Student: What surface does this nanobody cover on the bacterial dTDP-4-dehydrorhamnose 3,5-epimerase?

Target sequence: MSKVLDQIKFIKQPIINVEGGNVFRIMKKSDFEEFNFKEAYFSSIDFNFIKGWKMQLKMSSNICVPTGNVKFTFVSEDFKKHKTFLIGEDNYGIITIPPKVWYSFKGISEKTSLILNIANSEHNVNDIKKINLDEFPLKITL

Starting nanobody: QVQLQESGGGLVQAGGSLRLSCAASGNTFSTNAMGWYRQAPGKEREFVAAILKKGLTFYADSVKGRFTISRDNAKNTVYLQMNSLKPEDTAVYYCASISDGYWGQGTQVTVSS

Tutor: It covers a patch of strands and loops. The target offers nonpolar Phe79, Trp102, Ile131 and Pro137, acidic Asp134 and Glu135, and several lysines. Numbering runs sequentially along each chain, without an antibody scheme. All structures and outcomes here come from computer prediction, not experiment.

Student: The first trial puts glutamine in place of the binder's Leu56, in CDR2. What happens?

Tutor: It is expected to enhance affinity. Leucine only grazes the target's Lys130 and Ile131, whereas glutamine hydrogen-bonds to the Lys130 backbone, probably a better use of this position. This becomes the current lead, the design that later mutations build on and are compared with.

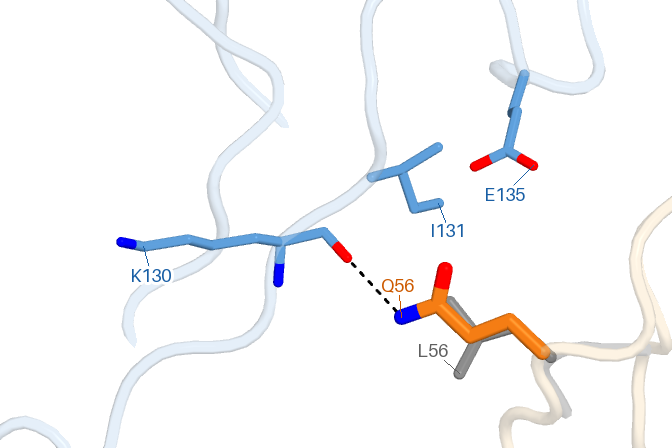
Glutamine in place of Leu56 near Lys130 and Ile131, with the old side chain gray, the new one orange and target residues blue. Throughout, dashed lines are the polar contacts of just the one model drawn; the description keeps to bonds found in a majority of the models.

Student: What about lysine in place of Leu52, with asparagine in place of Lys54?

Tutor: That pair is expected to reduce affinity sharply, and no reliable complex emerges. In the current lead, Leu52 rests on the target's Ile131 and Pro137, and Lys54 on Glu135. Putting charge on a nonpolar patch and removing it beside an acid could both hurt.

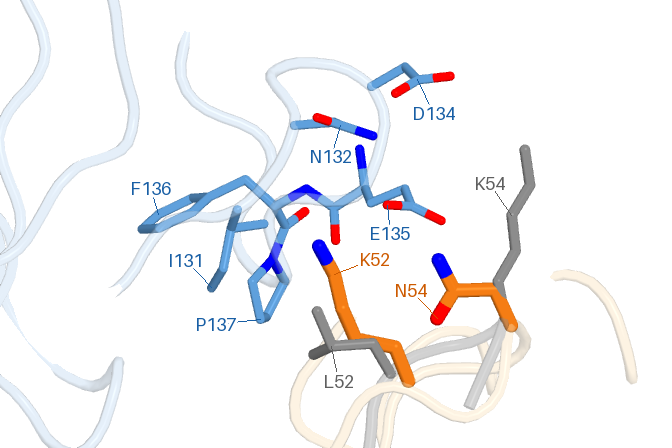
Lysine in place of Leu52 and asparagine in place of Lys54, overlaid on the earlier pose near Ile131, Glu135 and Pro137.

Student: And valine in place of Ala50, with arginine in place of Lys54?

Tutor: The calculation favors this, and both mutations join the current lead. Valine settles against the target's Phe79, which alanine hardly reaches. Arginine keeps the contact with Glu135, adding a backbone hydrogen bond there and salt bridges to Asp134 and Glu135. Either mutation could account for the gain.

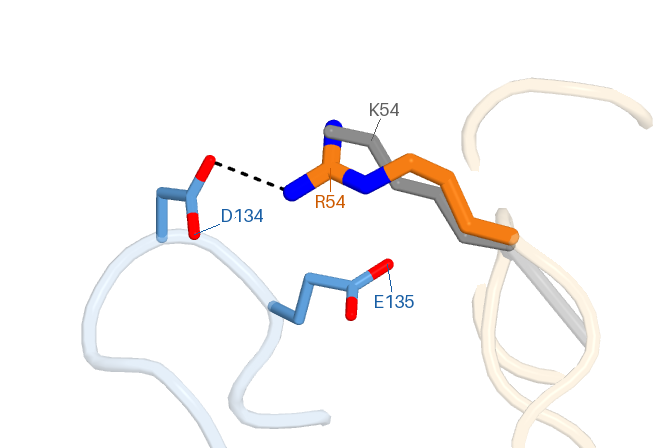
Arginine in place of Lys54, beside the target's Asp134 and Glu135.

Student: Suppose we put leucine in place of both Val50 and Phe58?

Tutor: That is expected to be a much weaker binder, with no dependable pose. Val50 meets the target's Phe79, while the Phe58 ring lies against Trp102, Lys129 and Ile131. Leucine may crowd the first site or underfill the second.

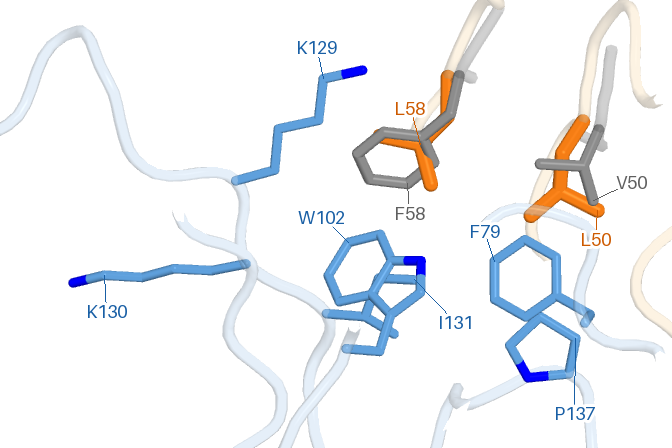
Leucine in place of Val50 and Phe58, near the target's Phe79, Trp102, Lys129 and Ile131.

Student: How about valine in place of Leu52 and proline in place of Lys53?

Tutor: Together they are predicted to be helpful, and both are carried forward. Position 52 trades the target's Ile131 and Pro137 for Glu135. Position 53 still touches Glu135 but loses its hydrogen bond to the Asp134 backbone. These contacts don't explain the gain, though proline may stiffen CDR2.

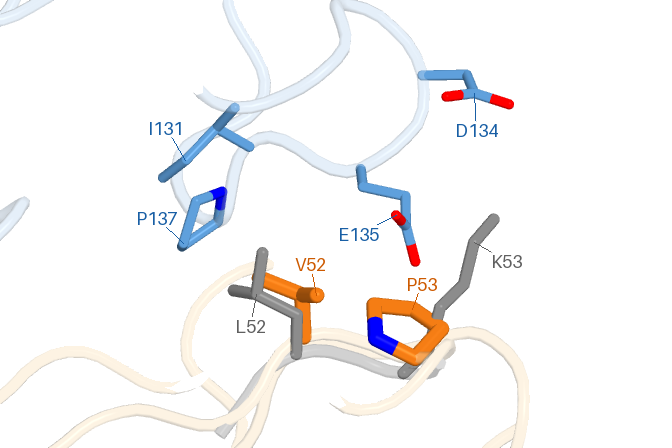
Valine in place of Leu52 and proline in place of Lys53, near Ile131, Asp134, Glu135 and Pro137.

Student: What of asparagine in place of Val52 and aspartate in place of Arg54?

Tutor: The calculation strongly disfavors them and cannot place the binder with confidence. Both original residues lean on the target's Glu135. Aspartate would replace arginine's salt bridges with a negative charge near two acids, which plausibly repels.

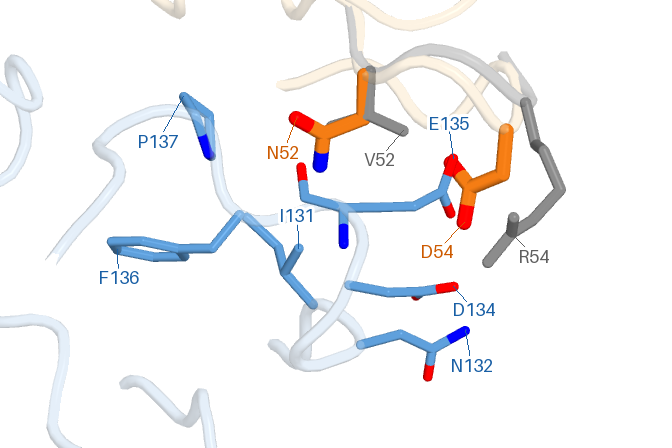
Asparagine in place of Val52 and aspartate in place of Arg54, overlaid on the earlier pose near Asp134 and Glu135.

Student: And asparagine in place of Val52, with glutamine in place of Arg54?

Tutor: This too is predicted to be very harmful, again without a trustworthy pose. Glutamine is neutral, so repulsion cannot be the whole story. Losing the salt bridges may suffice, or the asparagine common to both trials may be responsible.

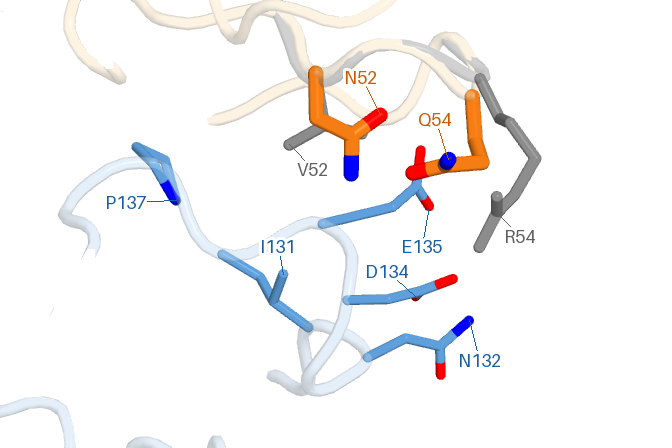
Asparagine in place of Val52 and glutamine in place of Arg54, overlaid on the earlier pose near Asp134 and Glu135.

Student: What does tyrosine in place of Val50 do alone?

Tutor: It is expected to reduce affinity greatly. The ring reaches beyond the target's Phe79 to Ile131 and Pro137, but the binder's Phe47 loses Phe79 and its Ser99 loses Lys139. The extra bulk seems to push neighboring contacts apart.

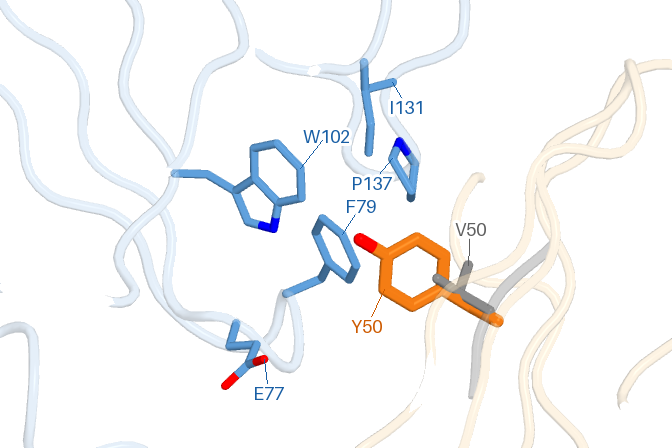
Tyrosine in place of Val50, among the target's Phe79, Ile131 and Pro137.

Student: Next, phenylalanine in place of CDR1's Ala33, with isoleucine in place of Val52?

Tutor: The pair is strongly disfavored by the calculation, leaving the binding geometry uncertain. Ala33 sits against the target's Pro137, and Val52 against Glu135. Since the isomer leucine is accommodated at 52 earlier, crowding by the ring seems likelier, though neither mutation is isolated.

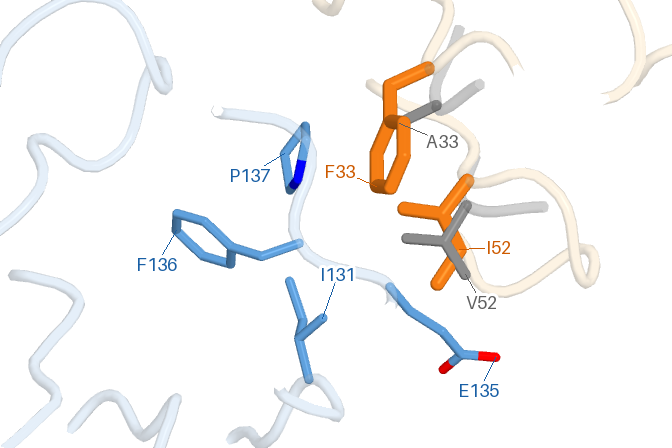
Phenylalanine in place of Ala33 and isoleucine in place of Val52, near Glu135 and Pro137.

Student: What about isoleucine in place of Phe58 and aspartate in place of CDR3's Ser99?

Tutor: That is expected to be a weaker binder. Isoleucine keeps phenylalanine's partners. Aspartate still touches the target's Lys139 and bonds to its backbone, but serine's hydrogen bonds to Pro137 disappear, and the binder's Pro53 leaves Glu135. Those losses may outweigh the new bond.

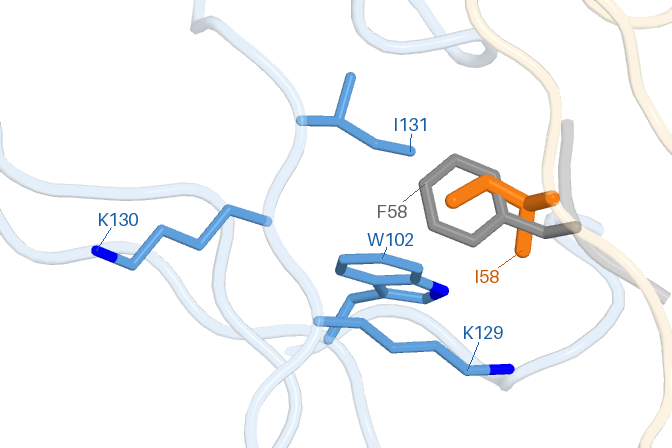
Isoleucine in place of Phe58, beside the target's Trp102, Lys129 and Ile131.

Student: And isoleucine in place of Phe58, with lysine in place of Ile98?

Tutor: Predicted affinity drops steeply, and no credible pose remains. Ile98 rests on the target's Pro137, a nonpolar surface ill suited to charge. The previous trial retains a pose with Ile58, so suspicion falls on the lysine.

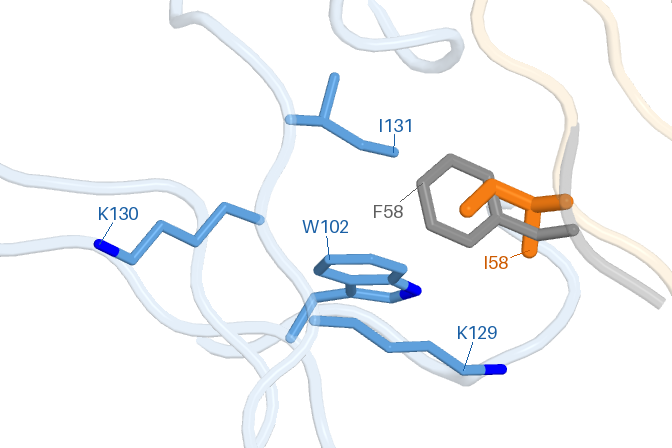
Isoleucine in place of Phe58, with the target's Trp102, Lys129, Lys130 and Ile131.

Student: How does lysine in place of Arg54 fare with tryptophan in place of Phe58?

Tutor: The combination is predicted to be harmful. Lysine stays against the target's Glu135 but forms neither salt bridge. Tryptophan keeps Trp102 and Lys129, gains Met55 and a hydrogen bond to Glu77, and loses Ile131. The binder's Val52 picks up Pro137, yet the additions apparently don't compensate.

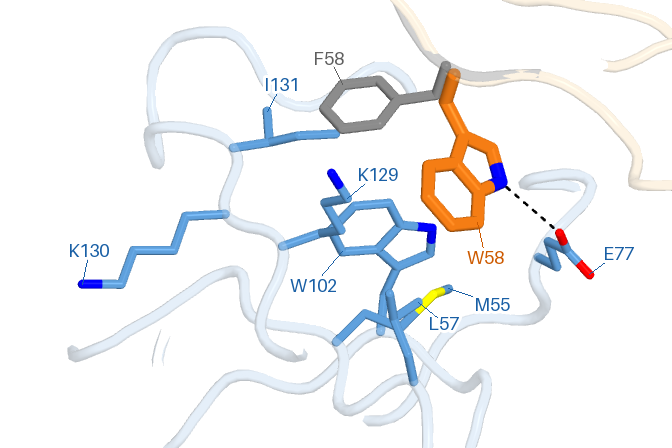
Tryptophan in place of Phe58, near the target's Met55, Glu77, Trp102 and Ile131.

Student: What about phenylalanine in place of Val50 and glutamine in place of Ser99?

Tutor: They are expected to reduce affinity substantially. Like tyrosine, the ring extends to the target's Ile131 and Pro137 while the binder's Phe47 loses Phe79, again suggesting crowding. Glutamine keeps the backbone-to-backbone bond with Pro137 but lacks serine's additional one.

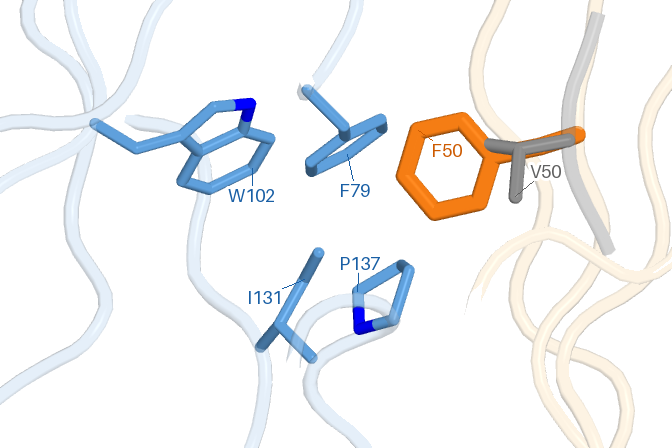
Phenylalanine in place of Val50, among the target's Phe79, Ile131 and Pro137.

Student: And phenylalanine in place of Tyr59, with glycine in place of Ser99?

Tutor: This is expected to be a stronger binder, and it becomes the current lead. Tyr59 just brushes the target's Glu77 and Lys129, and phenylalanine makes no lasting contact. Glycine gives up Lys139 and serine's extra hydrogen bond, retaining the backbone-to-backbone bond with Pro137. The contacts leave the improvement unexplained.

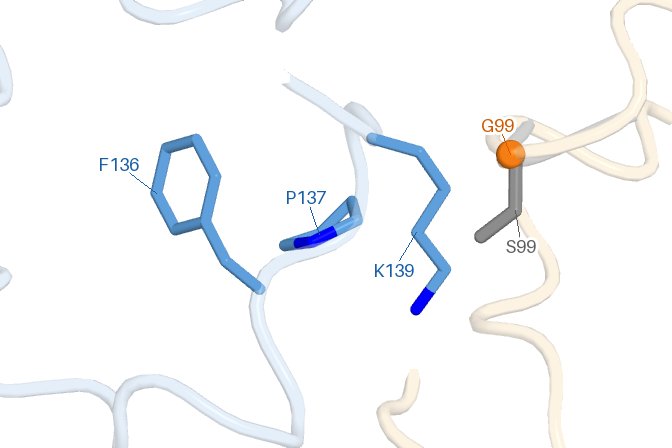
Glycine in place of Ser99, near the target's Pro137 and Lys139.

Student: What about tryptophan in place of Phe58 and leucine in place of Ile98?

Tutor: The calculation disfavors them. Tryptophan spreads onto the target's Met55, Leu57 and Phe79 and bonds to Glu77, but again loses Ile131. Leucine keeps Pro137 but misses Phe79, which Ile98 touches in the current lead. The binder's Asp61 also ends up near the target's Glu77, possibly adding repulsion.

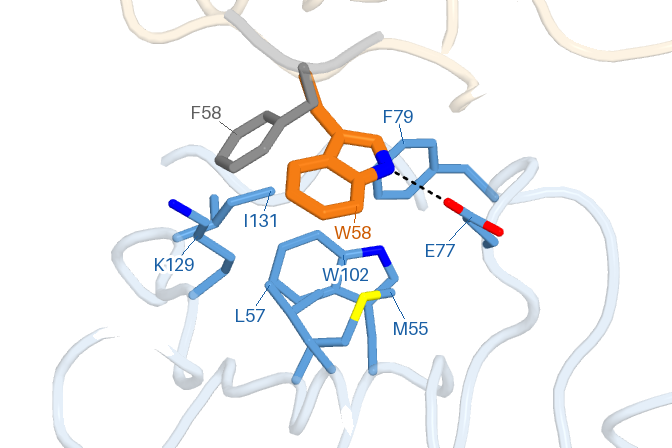
Tryptophan in place of Phe58, near the target's Glu77, Phe79, Trp102 and Ile131.

Student: Which design comes out best overall?

Tutor: The one carrying Val50, Val52, Pro53, Arg54, Gln56, Phe59 and Gly99. It has a confidently modelled interface and is expected to be a much stronger binder than the start.

Final nanobody: QVQLQESGGGLVQAGGSLRLSCAASGNTFSTNAMGWYRQAPGKEREFVAVIVPRGQTFFADSVKGRFTISRDNAKNTVYLQMNSLKPEDTAVYYCASIGDGYWGQGTQVTVSS

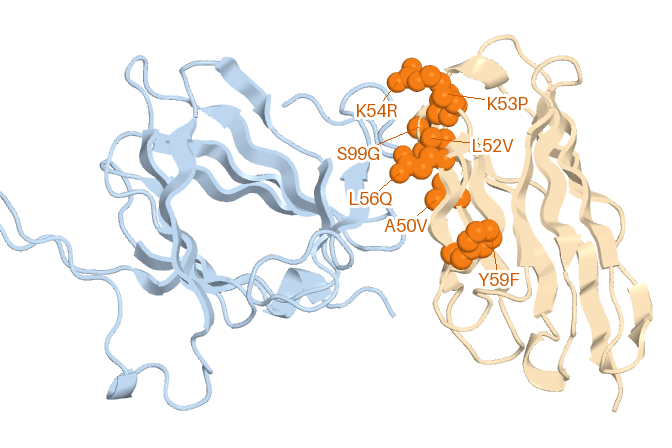
The final complex, with the target pale blue, the binder pale orange and side chains that differ from the start as orange spheres.

Student: So what does this target want from a binder?

Tutor: The predictions favor compact nonpolar side chains at its center: binder Val50 on Phe79, Ala33 on Pro137, and Ile98 on both. They favor Phe58 across the target's Trp102, Lys129 and Ile131, and Arg54 at the acidic pair, with Val52 and Pro53 alongside. Gln56 and Gly99 bond to the target's backbone. From the framework, Tyr37 and Phe47 meet the target's Asp78, Trp103 meets Lys80, and Asp61 pairs with Lys100.

The clearest thing to avoid is an aromatic ring at 50. Designs with bulk at 33, polar residues at 52, lysine at 98, or replacements for Arg54 or Phe58 are also disfavored, although those mutations all come in pairs, so individual blame is uncertain.